Target, a DUF1659 domain-containing protein from a Bacillota bacterium: MPVTKVALDSRLQVRYQTGVNEQGDPVYSTRNLGSVRADSDDQSLWTVAAVIAGLQQLPVAEVRRVDYAVLTETP

Starting antibody Fv, numbered sequentially along each chain: VH: EVQLQQSGPELVKPGASVKMSCKASGYTFTFFFMHWVKQKPGQGLEWIGYIFVLFDATKYNEKFKGKATLTSDKSSSTAYMELSSLASEDSAVYYCARGWLLSTFDYWGQGTLVTVSA VL: NIMMTQSPSSLAVSAGEKVTMSCKSSQSLTDDDADDADLAWYQQKPGQSPKLLIYWASTRFSGVPDRFTGSGSGTDFTLTISSVQAEDLAVYYCHQSFFGDTFGGGTKLEIK

Here is the predicted structure of the unmutated complex.
């Protein structure tokens, strides 16, 4: 049974430190920046995240790209 | 101060096209998304699409693919939306809105009224 | 598409009363790893453009009075106005940005 992969929108996220716990370890939060096209290149998404994080003065530890897809039967 | 100034109302015939503008001031135009939103008279809001000006990267609501075309001019800090093949259901106010945090619309233009009449 | 359902469609209250309104999504607006939902609330007064009130479900935008409170997670979200004032006459829209962008149908608030 052949199947087709249909890409959905990707999500762009940043992870940043919000504090420290009782043991002195960093505590992180993940913020969703929003939905982007699945065919966006990684360098462009990095630049978008950097611009947004810079405008918000976020101490970014990580930029994430989350890709989604649906698998369906080929007719 | 951030301002989005939209072009004036349009009265057009079915089948025609219209291109409206949204001039941005008070911020770095290329660092933000510009979104477009439709509101038919007395009705709710419907998202059309966005353009990220730095890369001219666009994304459309599937309902508006082939209907709306989003462009920008960095030198004049102006975003544009063209609507093609106009029909009565396209009569609405069209807003531009700045995307803070990508899809958080913190500043809105005053709207452009499009009326499609035979 | 993520569907957004707002209720009630309209309500009327006296000034000073507490108001709550509901917004429900057809699927979760929060990733497993993310702390906040991709849910915003907008206020549109008669004859005006919409204005941002709340983003990330519960974060108040700058300059928004503290009588406006957003809450909820997953698929169920609430906007609360703790003591309604005359200038709060508006239609309130929720908006999701998890997959694409979808507005709810709006809740019209009237002051008796």
């Amino acid at each position: 049974m052949p199947v087709t992969k249909v890409a959905l929108d990707s999500r762009l996220q940043v992870r940043y430190q919000t504090g420290v716990n009782e043991q002195g370890d960093p505590v992180y939060s993940t913020r969703n920046l929003g939905s982007v096209r699945a065919d966006s290149d990684d360098q462009s998404l990095w630049t978008v995240a950097a611009v947004i994080a810079g405008l918000q003065q976020l101490p970014v530890a990580e930029v994430r790209r989350v890709d989604y897809a649906v698998l369906t039967e080929t007719p | 101060e951030v301002q989005l100034q939209q072009s004036g109302p349009e009265l057009v015939k079915p089948g025609a096209s219209v291109k409206m503008s949204c001039k941005a001031s008070g911020y770095t135009f290329t660092f933000f998304f510009m979104h477009w939103v439709k509101q038919k008279p007395g009705q709710g809001l419907e998202w059309i699409g966005y353009i990220f000006v730095l890369f001219d990267a666009t994304k459309y609501n599937e309902k508006f693919k082939g209907k709306a075309t989003l462009t920008s001019d960095k030198s004049s800090s102006t975003a544009y939306m063209e609507l093609s093949s106009l029909a009565s259901e396209d009569s609405a106010v069209y807003y531009c809105a700045r995307g803070w945090l990508l899809s958080t619309f913190d500043y809105w233009g005053q709207g452009t009224l499009v009326t499609v009449s035979a | 598409n993520i569907m957004m359902t707002q209720s009630p469609s309209s309500l009327a209250v006296s000034a000073g009363e507490k108001v709550t309104m509901s917004c429900k999504s057809s699927q979760s607006l929060t990733d497993d790893d993310a702390d906040d939902a991709d849910l915003a609330w907008y206020q549109q007064k008669p004859g005006q453009s919409p204005k941002l009130l709340i983003y990330w479900a519960s974060t108040r935008f700058s300059g928004v009075p503290d009588r406006f409170t957003g809450s909820g997670s997953g698929t169920d979200f609430t906007l609360t106005i703790s003591s309604v004032q005359a200038e709060d006459l508006a239609v309130y829209y929720c908006h999701q940005s998890f997959f694409g962008d979808t507005f709810g149908g709006g809740t019209k608030l009237e002051i008796k």

Every structure and outcome here comes from prediction, not from measurement.

## Candidate 1: light 31

The edit is light p.Asp31Glu, in CDR-L1. The aspartate forms a salt bridge with target Arg11 and hydrogen bonds to Gln13 and Tyr68. For this variant, predicted affinity stays about level with the baseline, the starting design, which is kept. Glutamate holds the same partners, suggesting that the site accommodates either length of acidic side chain.

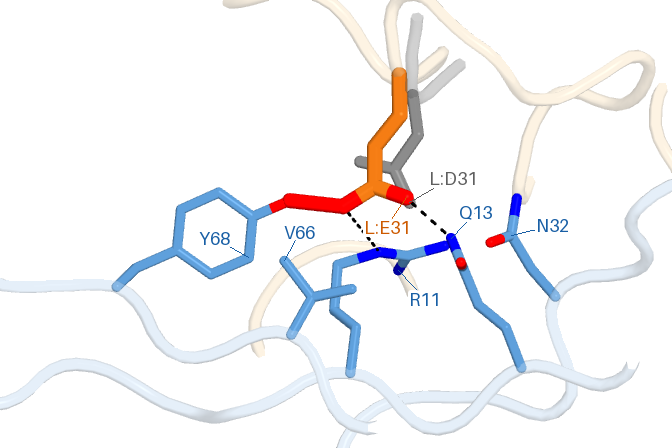
Light p.Asp31Glu near target Arg11, Gln13 and Tyr68, with the old side chain gray, the new one orange and target residues blue. Only one of the repeated predictions is pictured each time, with dashes for its possible hydrogen bonds; the text counts only contacts that most of the models share.

## Candidate 2: heavy 102

In heavy p.Leu102Ile, the CDR-H3 leucine being replaced lies against target Leu33 and Gly34. Taken on its own, the edit appears to favor predicted binding, and it enters the baseline.

Isoleucine keeps those contacts, adds target Leu12, Ser35 and Val48, and forms a backbone-to-backbone hydrogen bond with Leu33. Heavy Leu101 now also meets target Leu33. Branching at the beta carbon favors an extended backbone, which may help the loop pair with the target strand while the side chain fits between strands and helix.

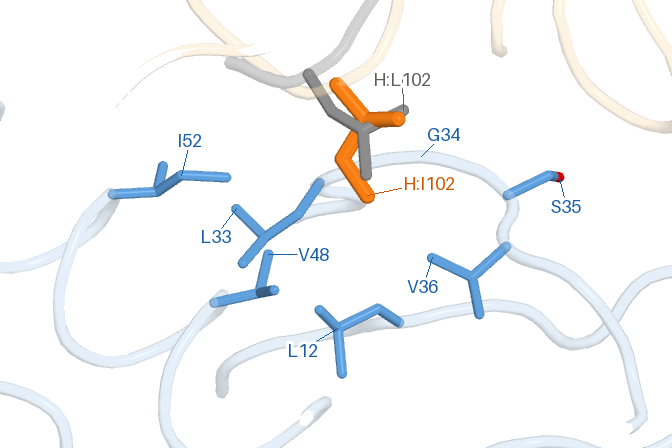
Heavy p.Leu102Ile among target Leu12, Leu33, Gly34, Ser35 and Val48.

## Candidate 3: heavy 55

Heavy p.Phe55Gly removes a CDR-H2 ring that rests on Ser44 and Thr47 of the target helix. Should it be adopted, the target is expected to be held more weakly, so the baseline stands.

Glycine only grazes target Asp41 and Ser44. Nearby heavy-chain aromatics find new contacts, but heavy Ile102 loses its backbone bond to target Leu33. The ring probably both covers the helix and helps position the other loops.

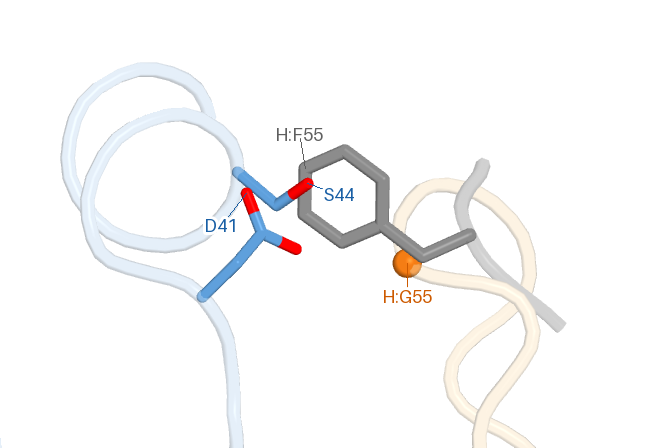
Heavy p.Phe55Gly near target Asp41 and Ser44, with the old binder laid onto the new pose.

## Candidate 4: heavy 100, light 34 and 100

This candidate is heavy p.Trp100Ser + light p.Ala34Asn + light p.Gly100Lys. The tryptophan sits against target Gln56, the alanine skims Gln13, Thr30 and Asn32, and the glycine backbone hydrogen-bonds to Asp9. It seems that the set is strongly unfavorable to predicted binding, and it is dropped.

No reliable pose emerges. Losing a large ring or crowding the glycine site could be responsible, but the edits cannot be separated.

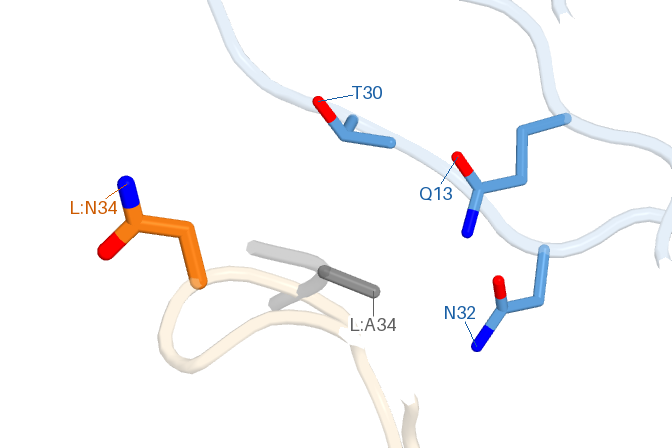
Light p.Ala34Asn near target Gln13, Thr30 and Asn32, with the variant laid onto the earlier pose.

## Candidate 5: heavy 55 and 102, light 97

Next is heavy p.Phe55Val + heavy p.Ile102Thr + light p.Ser97Arg. The phenylalanine covers the target helix, the isoleucine meets target Leu12, Leu33 and Val48, and the serine makes backbone hydrogen bonds with target Arg11 and Ser35. Benchmarked against the baseline, the variant ranks far lower for predicted binding and is set aside.

Its placement is too uncertain to read contacts. Plausibly, valine and threonine give up hydrophobic surface, while the new arginine brings like charge near target Arg11.

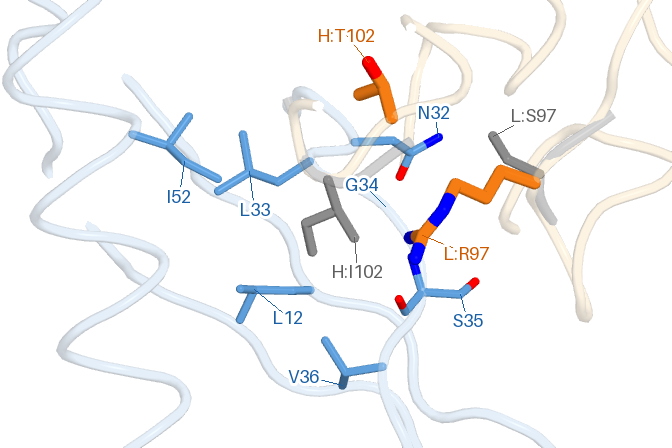
Heavy p.Ile102Thr + light p.Ser97Arg near target Leu12, Leu33 and Ser35, with the variant laid onto the earlier pose.

## Candidate 6: light 35

Consider light p.Asp35His, at a CDR-L1 residue that hydrogen-bonds to target Ser29 and the Thr30 backbone. Predicted affinity is neither clearly raised nor lowered, and the baseline is unchanged. Histidine makes no lasting contact, so those bonds seem dispensable, perhaps because water satisfies the same groups about as well.

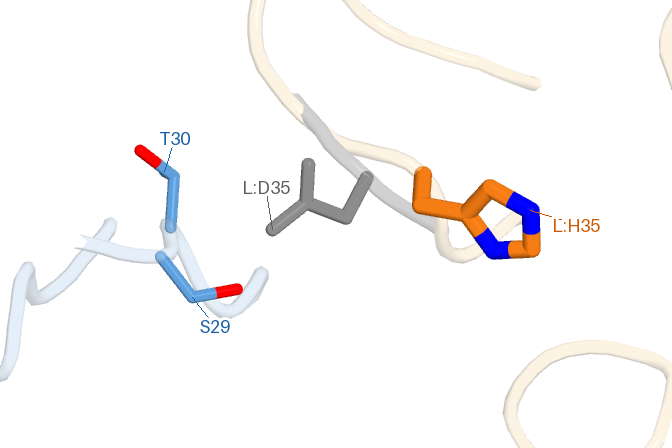
Light p.Asp35His beside target Ser29 and Thr30.

## Candidate 7: heavy 55 and 102, light 31

The edits are heavy p.Phe55Gln + heavy p.Ile102Leu + light p.Asp31Phe. They replace the ring on target Ser44 and Thr47, the residue paired with target Leu33, and an acidic partner of target Arg11. Predicted affinity falls steeply relative to the baseline, and none is carried forward.

Glutamine hydrogen-bonds to target Ser40 and Asp41, but leucine lacks the backbone bond to Leu33. Light Phe31 leans on target Tyr68 without the aspartate's salt bridge or hydrogen bonds. Candidate 2 suggests that returning to leucine explains part of the loss; the other edits' shares are unknown.

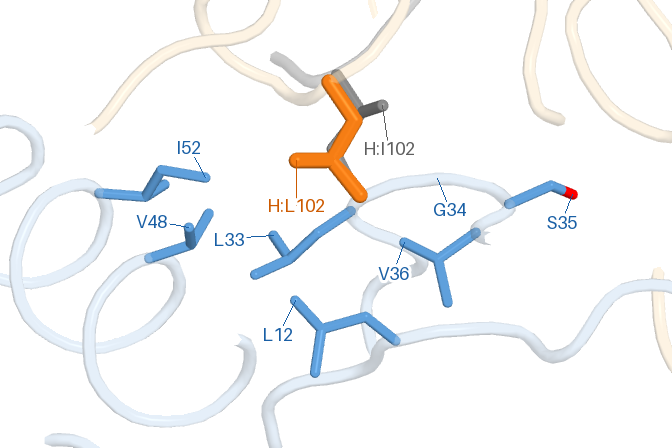
Heavy p.Ile102Leu among target Leu12, Leu33, Gly34 and Val48.

## Candidate 8: heavy 55, light 36 and 98

Here the set is heavy p.Phe55Asn + light p.Asp36Trp + light p.Phe98Trp. Heavy Phe55 lies on the target helix, light Asp36 pairs with target Arg31 and bonds to Asn32, and light Phe98 rests on target Arg11, its backbone bonding to Arg11 and Ser35. Taken together, the edits appear to strongly disfavor predicted binding and are discarded.

The model finds no dependable arrangement. Bulky tryptophans may crowd the target strands, though removing heavy Phe55 could also contribute.

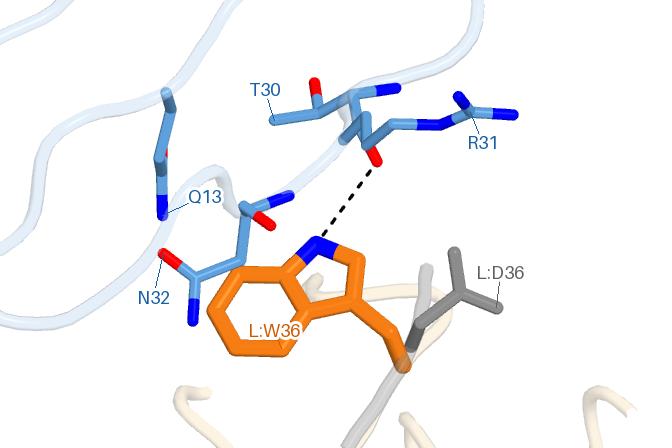
Light p.Asp36Trp near target Thr30, Arg31 and Asn32.

## Candidate 9: heavy 101

Heavy p.Leu101Asn changes a CDR-H3 residue in contact with target Leu33. With this edit, the target is expected to be held about equally tightly, so the baseline remains.

Asparagine hydrogen-bonds to target Gln56 instead. Heavy Ile102 loses touch with target Leu12 and Ser35, and light Asp36 loses its salt bridge. The new bond may offset these losses, at a position within reach of both polar and nonpolar partners.

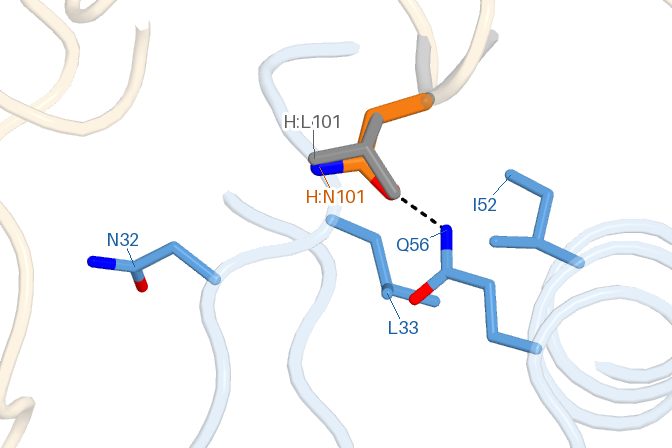
Heavy p.Leu101Asn near target Leu33, Ile52 and Gln56.

## Candidate 10: heavy 31

Heavy p.Phe31Asn replaces a CDR-H1 ring that touches Val51 on the target helix. It seems that the edit is largely inconsequential for predicted binding, and the baseline keeps phenylalanine. Asparagine still reaches target Val51, so this contact apparently needs no aromatic ring.

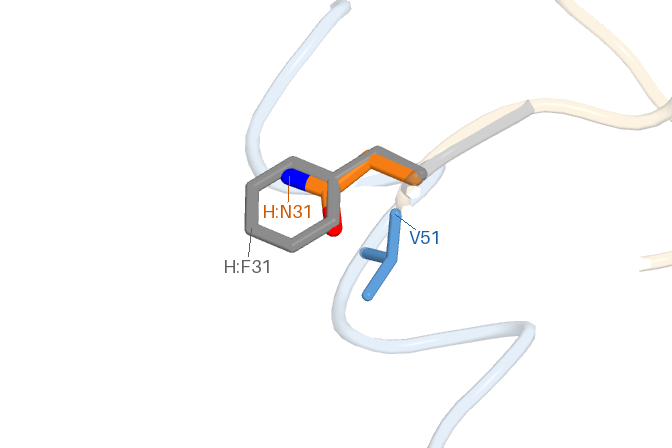
Heavy p.Phe31Asn beside target Val51.

## Candidate 11: heavy 52, light 98 and 99

This candidate is heavy p.Phe52Tyr + light p.Phe98Leu + light p.Phe99Leu. Heavy Phe52 contacts target Val48; in CDR-L3, Phe98 contacts target Arg11 and Ser35, and Phe99 covers target Leu8, Asp9 and Tyr68. Against the baseline, it ranks much lower for predicted binding and is not kept.

Tyrosine retains target Val48. Light Leu98 loses the backbone bond to target Arg11, light Leu99 has no stable partner, and light Asp33 loses its salt bridge with target Arg64. The contacts point toward the light-chain edits, though neither is tested alone.

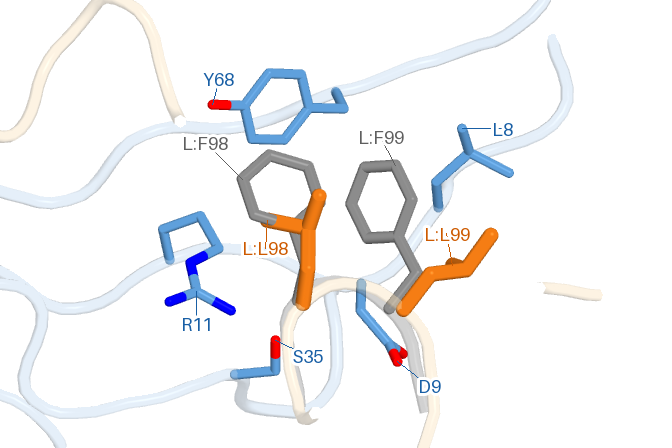
Light p.Phe98Leu + light p.Phe99Leu near target Leu8, Asp9, Arg11 and Tyr68.

## Candidate 12: heavy 59, light 99 and 100

Consider heavy p.Lys59Glu + light p.Phe99Tyr + light p.Gly100Met. All three original residues meet target Asp9, by salt bridge, packing and backbone hydrogen bond respectively. Predicted affinity is sharply lowered, and the baseline stays.

Glutamate gains a salt bridge with target Arg37 but puts negative charge beside Asp9. Tyrosine gives up target Leu8 and Tyr68, and methionine only brushes Asp9. Disruption around this target loop is a likely cause, though no single edit can be blamed.

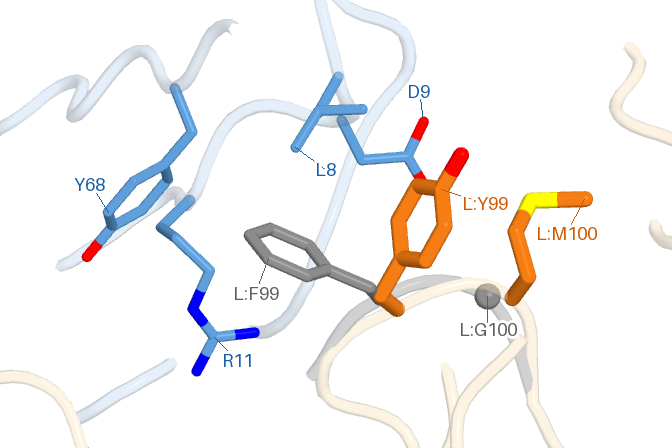
Light p.Phe99Tyr + light p.Gly100Met near target Leu8, Asp9 and Tyr68.

## Candidate 13: heavy 31, 99 and 104

The edits are heavy p.Phe31Asn + heavy p.Gly99Ala + heavy p.Thr104Ile. The phenylalanine touches target Val51, while the two CDR-H3 residues have no regular target contact. For this variant, predicted affinity rises, and all three edits join the baseline.

Asparagine keeps target Val51, and the alanine and isoleucine still make no steady contact. Heavy Phe55 gains target Val48 and light Asp31 gains Asn32, while light Asp36 lets go of Arg31 and Asn32. Since the asparagine was neutral alone, the CDR-H3 edits may help by steadying their loop, but the contacts do not establish this.

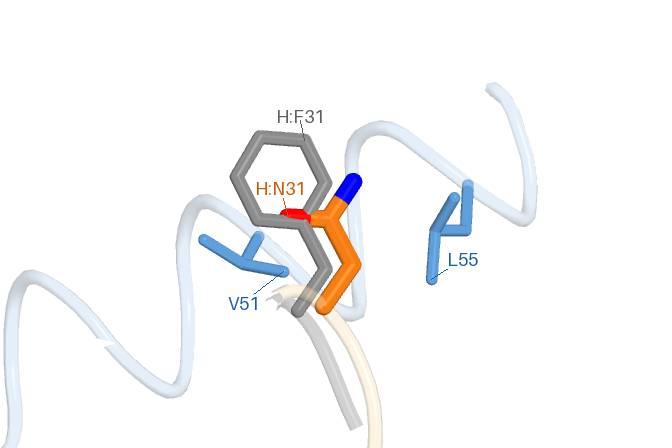
Heavy p.Phe31Asn near target Val51 and Leu55.

## Candidate 14: heavy 50 and 101, light 38

Next is heavy p.Tyr50Arg + heavy p.Leu101Lys + light p.Asp38Pro. The tyrosine lightly touches target Ser35 to Arg37, the leucine meets target Leu33, and the aspartate forms a salt bridge with target Arg11. Together, they appear to disfavor predicted binding and are left out.

Arginine bonds to the target Ser35 backbone and lysine keeps Leu33, but proline cannot form the salt bridge. Heavy Trp100, Phe55 and Ile102 also lose some packing. The missing acid and the added positive charge near target arginines are both possible causes.

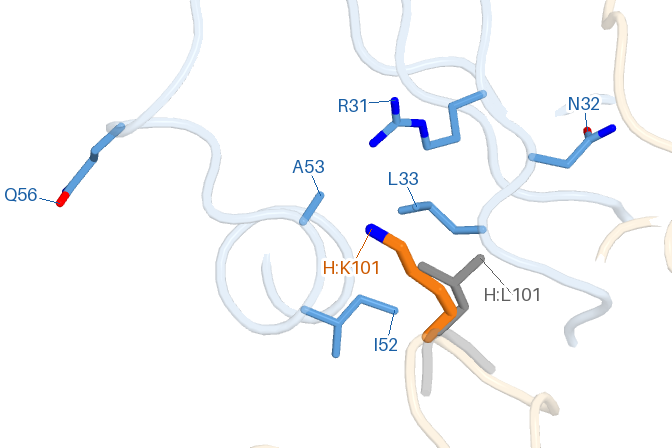
Heavy p.Leu101Lys near target Arg31, Leu33 and Gln56.

## Candidate 15: light 31

Light p.Asp31Glu is applied to the current baseline, where the aspartate engages target Arg11, Gln13, Asn32 and Tyr68. Should it be adopted, the target is expected to be held about as tightly, so aspartate stays. Glutamate keeps every partner except Asn32, again suggesting that charge matters more than length.

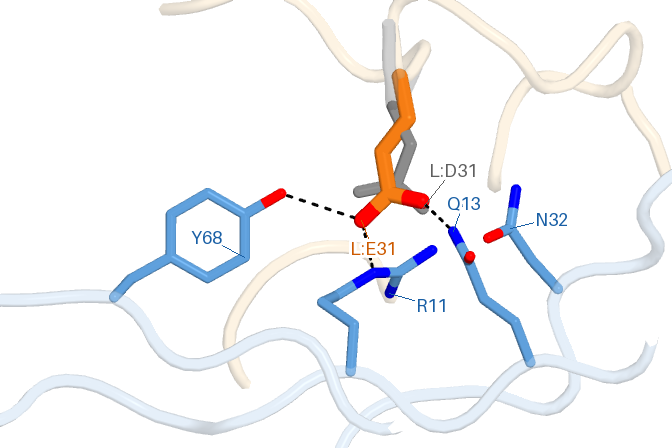
Light p.Asp31Glu near target Arg11, Gln13, Asn32 and Tyr68.

## The resulting design

Candidate 13 is the best overall, carrying heavy p.Phe31Asn + p.Gly99Ala + p.Leu102Ile + p.Thr104Ile with the light chain unchanged. Its modelled interface is confident, and its predicted binding is far better than the start's.

Final sequence: VH: EVQLQQSGPELVKPGASVKMSCKASGYTFTNFFMHWVKQKPGQGLEWIGYIFVLFDATKYNEKFKGKATLTSDKSSSTAYMELSSLASEDSAVYYCARAWLISIFDYWGQGTLVTVSA VL: NIMMTQSPSSLAVSAGEKVTMSCKSSQSLTDDDADDADLAWYQQKPGQSPKLLIYWASTRFSGVPDRFTGSGSGTDFTLTISSVQAEDLAVYYCHQSFFGDTFGGGTKLEIK

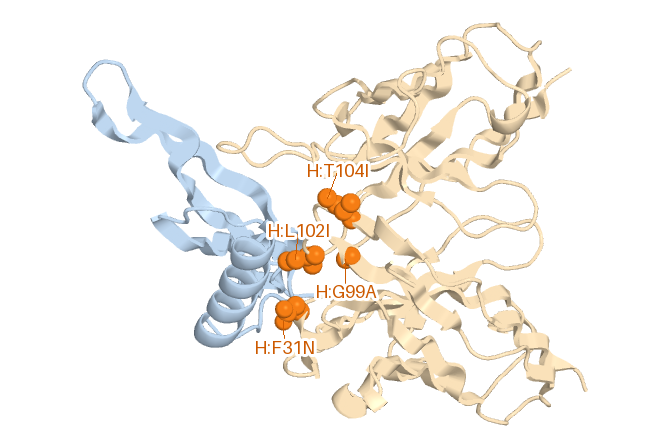
The final complex, with the target pale blue, the binder pale orange and side chains that differ from the start as orange spheres.

## What the target wants

The predictions favor hydrophobic cover on the target helix from Ser44 to Gln56, supplied by heavy Phe32, Phe33, Phe52, Phe55 and Trp100. At heavy 102 they favor isoleucine, pairing with the target Leu33 backbone. These choices have single-edit support only at heavy 55 and 102. Heavy Ala99 and Ile104 are worth keeping together.

On the polar side, the favored designs keep acids at light 31 and 38 for target Arg11 and at light 33 for Arg64. Target Asp9 is met by heavy Lys59 and light Gly100, with light Phe98 and Phe99 covering Arg11, Leu8 and Tyr68. Heavy 31 and 101 tolerate asparagine, light 35 histidine, and light 31 glutamate.

The predictions argue against removing the heavy Phe55 ring. Less certainly, since the evidence comes from combined edits, they discourage reshaping light 97 to 100, removing the acids at target Arg11, or placing negative charge beside target Asp9.